# Shaping a minibinder for a hydrogenase maturation protease

The target, a hydrogenase maturation protease from Cyanobacteriota: MNTTFSNDQNHINLVIGYGDKKKSDEGAGCHVAELIKQQKSENIEAVSVSNLTPSLASLIVQAKIVIFINTYELFENMQSEIIVKHFLANHELTNTEIDYPGSPDSLLSFVNATYDDEPNAFWIQIPATNHYNGDDFSNLTQQAIEDTIDYLKQEKIITH

The starting minibinder, 64 residues long: MEEEFRRWNFDELTEEQMRELYDHLPPKIKRLLERWFRAAGFNPMSKEFVRYALKVYYERRYGR

Structure prediction before any mutation:
Amino acid sequence: MNTTFSNDQNHINLVIGYGDKKKSDEGAGCHVAELIKQQKSENIEAVSVSNLTPSLASLIVQAKIVIFINTYELFENMQSEIIVKHFLANHELTNTEIDYPGSPDSLLSFVNATYDDEPNAFWIQIPATNHYNGDDFSNLTQQAIEDTIDYLKQEKIITH
Amino acid sequence: MEEEFRRWNFDELTEEQMRELYDHLPPKIKRLLERWFRAAGFNPMSKEFVRYALKVYYERRYGR
Repeated sequence: MNTTFSNDQNHINLVIGYGDKKKSDEGAGCHVAELIKQQKSENIEAVSVSNLTPSLASLIVQAKIVIFINTYELFENMQSEIIVKHFLANHELTNTEIDYPGSPDSLLSFVNATYDDEPNAFWIQIPATNHYNGDDFSNLTQQAIEDTIDYLKQEKIITH
Repeated sequence: MEEEFRRWNFDELTEEQMRELYDHLPPKIKRLLERWFRAAGFNPMSKEFVRYALKVYYERRYGR
């Protein structure tokens, strides 16, 4: 075999939480990553950043599964549950939407273009309503943080 | 030109150095960065995104 498709025991799961920790609910993705980091599991790496940048590319290519976690704005008449999306292969080749440089889509496209690598990636978005300066989570967002942790355990992404 | 790039500090690139590094990127990567830069071109974070992308690409290329 001239590929590395049998290297899953040398890879870890990577959790990347991002957002503004100084604006209450907007820090929820970072908070999840920090909780996971505190568990100090050998098969999981967790990082908390303000923005997604290409500097994360080397970590991403070493991971078996990458989980991006941030927030979405909850508007009236929306359900307040976490949103989970799975990135499909060839995402960069078929995506014609405008990518903002700091989105998971744009970062994964950069990784593909630079490393010729298509990591297995998921995107979890936590509902947010409180955007005031501070580090307190609304009750809605706190519940969604807990739901995110439960989801990650249920899917065996984190082992707790 | 390549020898000169190898000596640059990718953490402290001038605007002119960034332009030179960008111009020498493979076409696929250059088009990707152009799309992102145009989509968010008035956002200061997009300039930092491009700088990080140049750093990552050239450090990988030079084994640094």

The binder's third and fourth helices face a site formed by target T53 and P54, the loop around D99, and a helical stretch from S106 to Y115. All structures and binding outcomes here come from computation, not experiment. Substitutions always refer to the binder, and each candidate is built from and compared with the reference, the best design so far.

## Helix 3 and the target's helical stretch

What does I29L/R35N do to the starting design? Predicted binding is improved. I29 touches only target A113, whereas leucine also reaches the ring of F110. N35 gives up arginine's salt bridge to target D99 and merely grazes T96 and I98. Elsewhere, binder K28 gains a hydrogen bond to target N112 and binder F49 meets target G102, while binder V56 leaves target Y115. The added contacts may outweigh the lost ones, though neither substitution can be credited alone. Both carry forward.

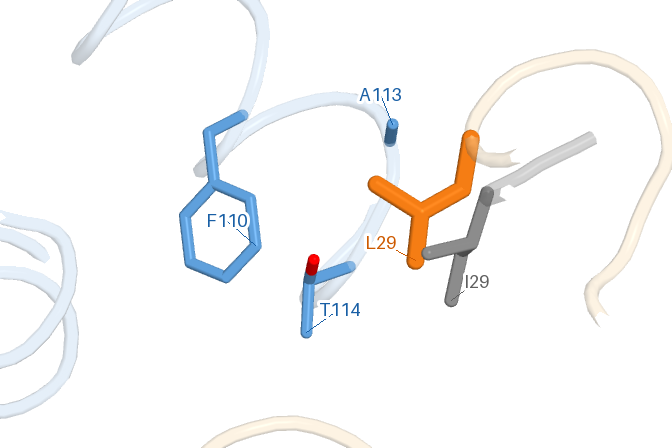
I29L beside target F110, A113 and T114, with the old side chain gray, the new one orange and target residues blue. Each close-up shows one of several predicted models, with close polar atoms joined by dashes; the text counts only contacts that most of the models share.

## Helix 4 and the surface around target P54

How does A53I/V56K fare? It is predicted to bind much more weakly, with no reliable placement on the target. In the reference, both helix 4 residues rest against target P54 and F110. Isoleucine may crowd this nonpolar patch, and lysine may bring a charge where it is poorly accommodated.

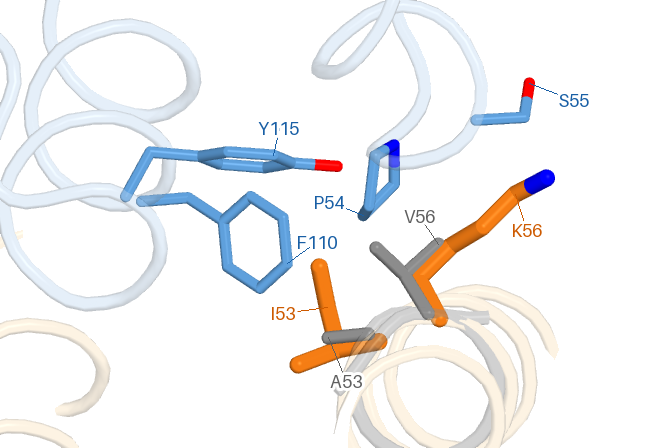
A53I/V56K laid onto the reference pose, near target P54, S55, F110 and Y115.

What follows from F49S/V56L? The pair is predicted to impair binding. F49 spans target T53, P54, P101 and G102, but serine keeps only P54. L56 holds target F110 and loses P54. The binder also shifts, parting its L32 from target F110 and its W36 from target S106, so thinner packing is a plausible cause.

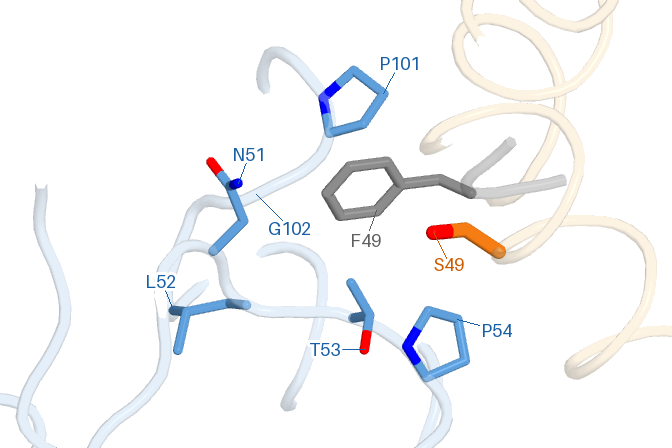
F49S among target T53, P54, P101 and G102.

What is the effect of M45E/R60W? It is predicted to be severely damaging, and the binder's position becomes uncertain. In the reference, M45 lies against target N51 and R60 against target Y115. Glutamate adds charge to one contact and tryptophan puts a rigid ring at the other; either could be responsible.

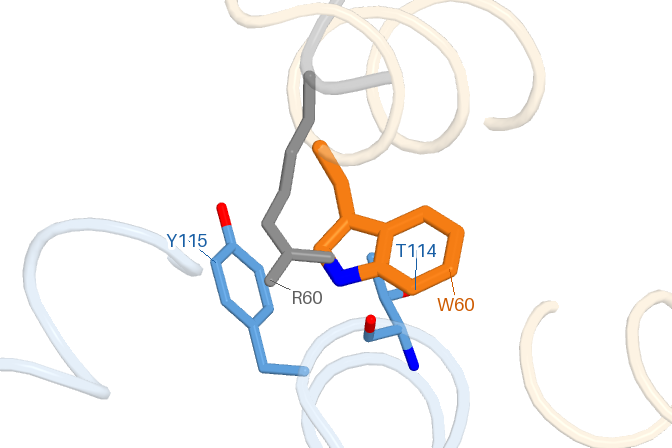
R60W laid onto the reference pose, beside target T114 and Y115.

What about A53I/Y57N? Predicted binding is sharply reduced, and no dependable pose emerges. Binder Y57 only brushes target T114, whereas A53 sits against target P54 and F110. Isoleucine at 53 is shared with an earlier weak candidate, suggesting limited room there, although Y57 might also support the fold.

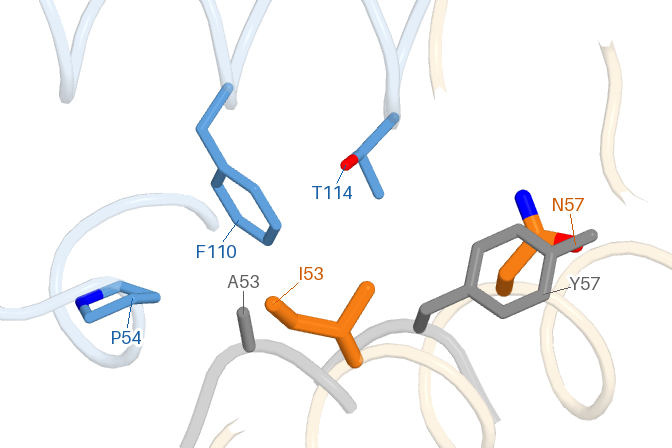
A53I/Y57N near target P54, F110 and T114.

## Where the binder meets target P101 and F110

How does R31M/F49D compare? It is predicted to bind more weakly, without a trustworthy pose. R31 on helix 3 has no lasting target contact, which directs suspicion to position 49. Replacing its ring with a short, charged aspartate beside target P54 and P101 would plausibly sacrifice packing and carry a cost for shedding water.

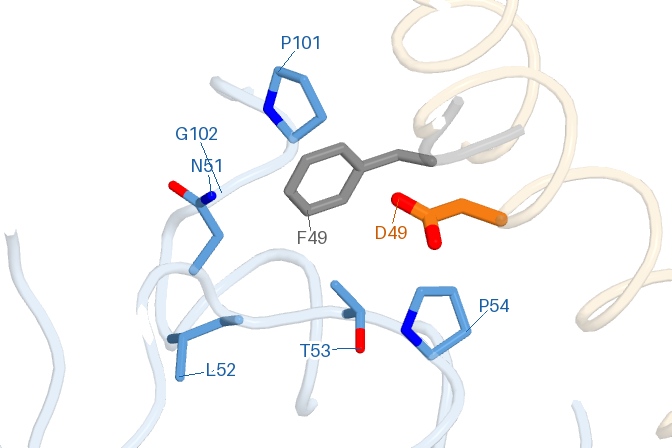
F49D near target T53, P54, P101 and G102.

What happens with L32M/F49W? Predicted binding is reduced, and the model cannot place the binder reliably. L32 on helix 3 normally lies against target S109 and F110, where methionine would be longer and more flexible. Tryptophan may be too broad for the space F49 occupies between target P54 and P101.

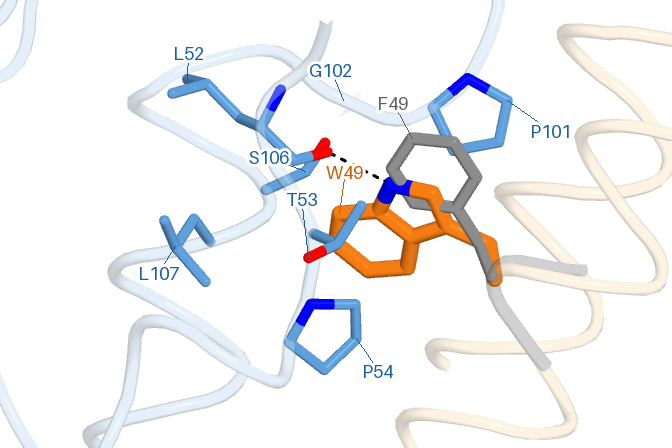
F49W amid target T53, P54, P101, G102 and S106.

Does L29V/M45V change the picture? It is predicted to impair binding severely, leaving the pose unresolved. Both side chains stay hydrophobic but become shorter. Valine may not reach target F110 from position 29, or target N51 from position 45, and its branching near the backbone is less favorable in helices.

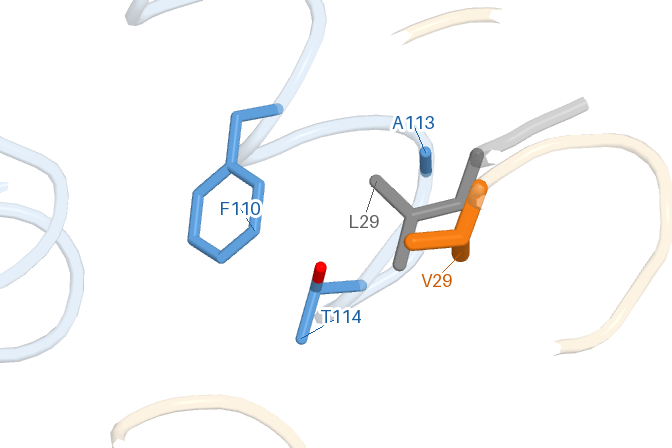
L29V beside target F110, A113 and T114.

What comes of L32M/L33G? This candidate is predicted to bind more weakly. M32 preserves leucine's contacts with target S109 and F110, and G33 loses only a faint touch on F110. The contacts explain little, although glycine could loosen helix 3.

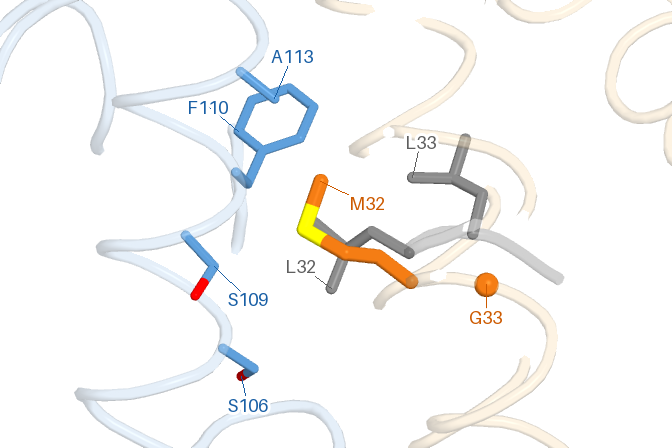
L32M/L33G facing target S106, S109, F110 and A113.

Where does L29I/L33Y lead? Predicted binding is greatly reduced, with no settled pose. Position 29 returns to isoleucine, which in the starting design reaches target A113 but not F110. That design binds in a defined pose in the model, so the bulky tyrosine, placed where L33 just skims target F110, may add a problem of its own.

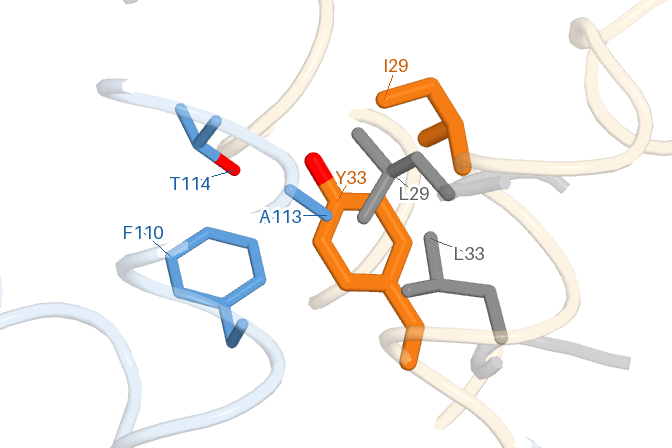
L29I/L33Y laid onto the reference pose, near target F110, A113 and T114.

What does L32V/F49Q bring? It is predicted to bind much more tightly. The smaller V32 retains target S109 and F110. Q49 keeps target T53 and P101, gives up P54 and G102, and donates a hydrogen bond to the backbone of target L52, which phenylalanine's side chain cannot do. Binder N35 and W36 gain contacts with target D99 and Y100, respectively, while binder M45 leaves target N51.

Glutamine's length and neutral amide plausibly suit this loop better than serine, aspartate or an aromatic ring, but valine may share the credit. Both substitutions join the reference.

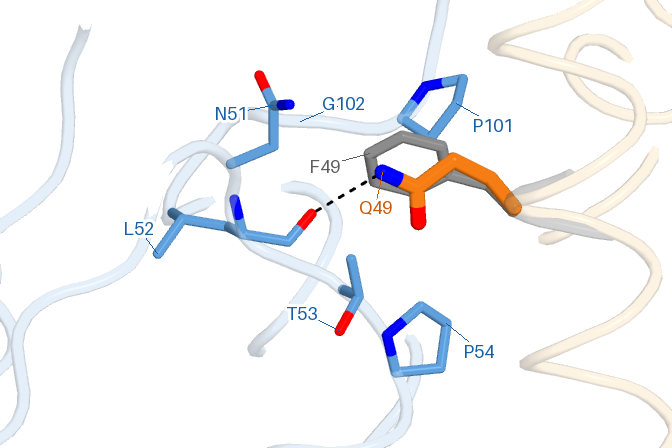
F49Q beside target L52, T53, P54 and P101.

## The rim and its neighboring contacts

How does L21A/Y52E perform? It is predicted to be damaging. Position 21, on helix 2, makes no steady target contact with either side chain. On helix 4, E52 keeps tyrosine's contact with target P54 but loses T53. Binder L33 gains target F110, and W36 trades target Y100 for G102 and L107. Binder N35 leaves target D99, and Q49 loses its backbone hydrogen bond. Shortening L21 might disturb the binder's core, but either substitution could drive this rearrangement.

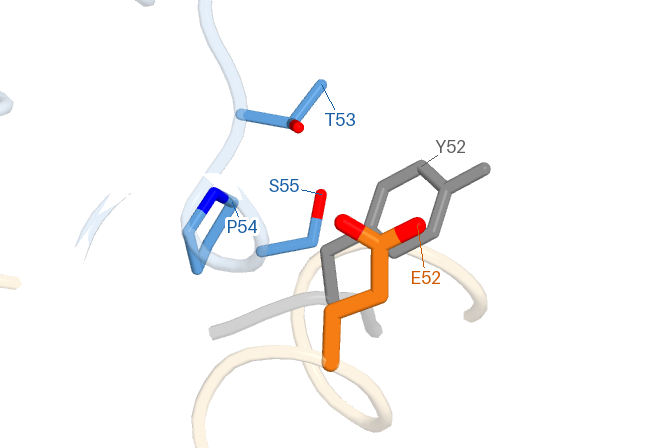
Y52E next to target T53, P54 and S55.

What difference does E48A/Y62W make? Predicted binding is essentially unchanged, and the reference stays. Neither helix 4 position holds a contact with the target before or after. Binder N35 parts from target D99, suggesting that this contact contributes little.

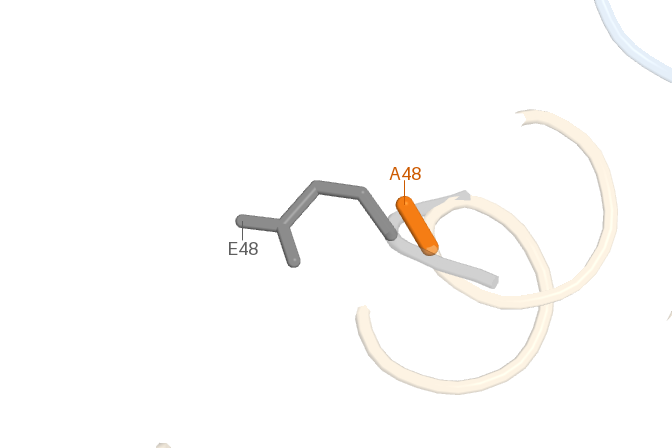
E48A, with no target residue close enough to be drawn.

## Across the face of helices 3 and 4

What is the result of V32A/W36Y? The pair is predicted to be highly damaging, and the pose becomes unreliable. In the reference, V32 meets target S109 and F110, while W36 stretches across target P54, Y100, P101 and S106. Shrinking both neighbors on helix 3 probably leaves too little nonpolar surface to fill this region.

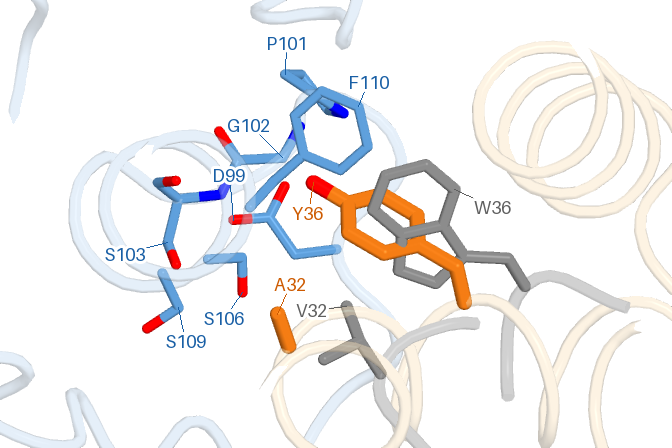
V32A/W36Y near target P101, S106, S109 and F110.

How does K28N/Q49K turn out? It is predicted to bind far more weakly. The shorter N28 loses the hydrogen bond to target N112 and only skims A113. K49 touches target P54, giving up T53, P101 and the hydrogen bond to L52. Binder N35 and W36 also lose target D99 and P101, respectively. New contacts from binder Y52 to target S55 and binder V56 to target Y115 apparently cannot compensate.

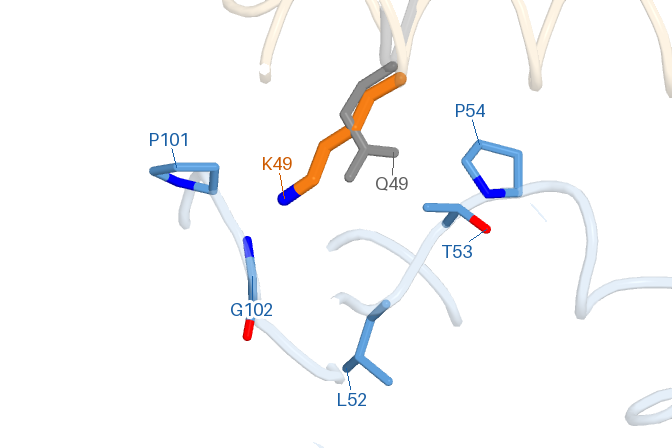
Q49K near target L52, T53, P54 and P101.

And A53V/R60Q? Predicted binding is strongly reduced, with no credible placement. Like isoleucine, valine may overfill the space A53 occupies against target P54 and F110. In the current reference, R60 hydrogen-bonds to the backbone of target T114 and lies along Y115, and glutamine may be too short for that role.

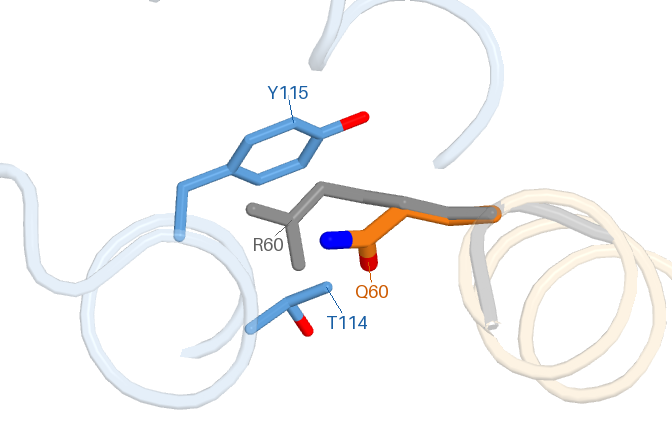
R60Q laid onto the reference pose, beside target T114 and Y115.

What does S46A/Y52E do? It is predicted to be advantageous. On helix 4, S46 only grazes target P101, whereas alanine's methyl group settles against the ring of target Y100. E52 again keeps target P54 and loses T53. Since Y52E appears with opposite outcomes, its partner matters: S46A may help, L21A may hurt, or both. Glutamate's own effect remains unknown. Both substitutions carry forward.

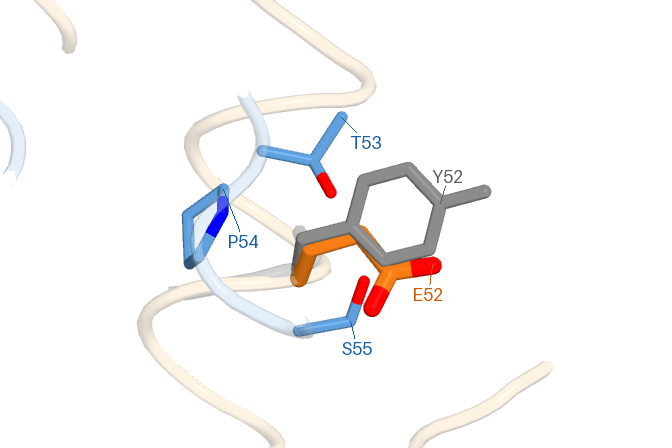
Y52E alongside target T53, P54 and S55.

## What the target asks of a binder

The best design overall carries I29L/L32V/R35N/S46A/F49Q/Y52E and is predicted to bind much more tightly than the start, with a confidently modelled interface.

Its sequence is: MEEEFRRWNFDELTEEQMRELYDHLPPKLKRVLENWFRAAGFNPMAKEQVREALKVYYERRYGR

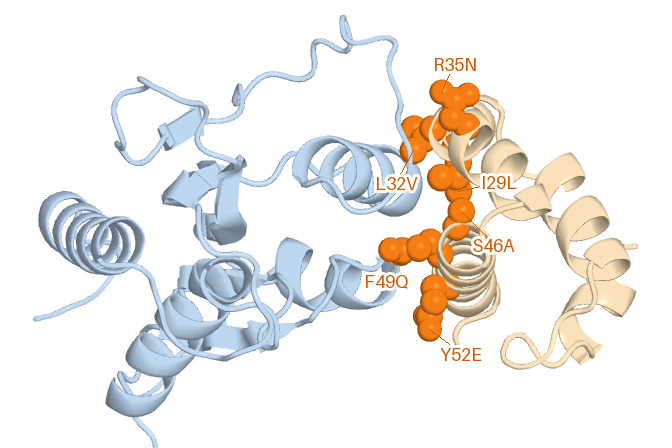
The final complex, with the target pale blue, the binder pale orange and side chains that differ from the start shown as orange spheres.

The predictions favor a closely fitted nonpolar center over target P54 and F110. Binder helix 3 supplies leucine at 29, valine at 32 and a broad tryptophan at 36, while helix 4 supplies a small alanine at 53 and valine at 56. Farther out, binder A46 meets target Y100, and position 52 contacts target P54 with either tyrosine or glutamate.

Around that center, the favored design uses long hydrogen-bond donors: binder K28 to target N112, Q49 to the backbone of target L52, and R60 to the backbone of target T114. The starting salt bridge to target D99 appears dispensable.

The predictions argue against enlarging binder position 53, shrinking 32 and 36 together, or placing glycine or tyrosine at 33. They also disfavor charged, very small or oversized side chains at 49, and replacing K28 or R60. Because every substitution comes with a partner, these preferences remain inferences from pairs.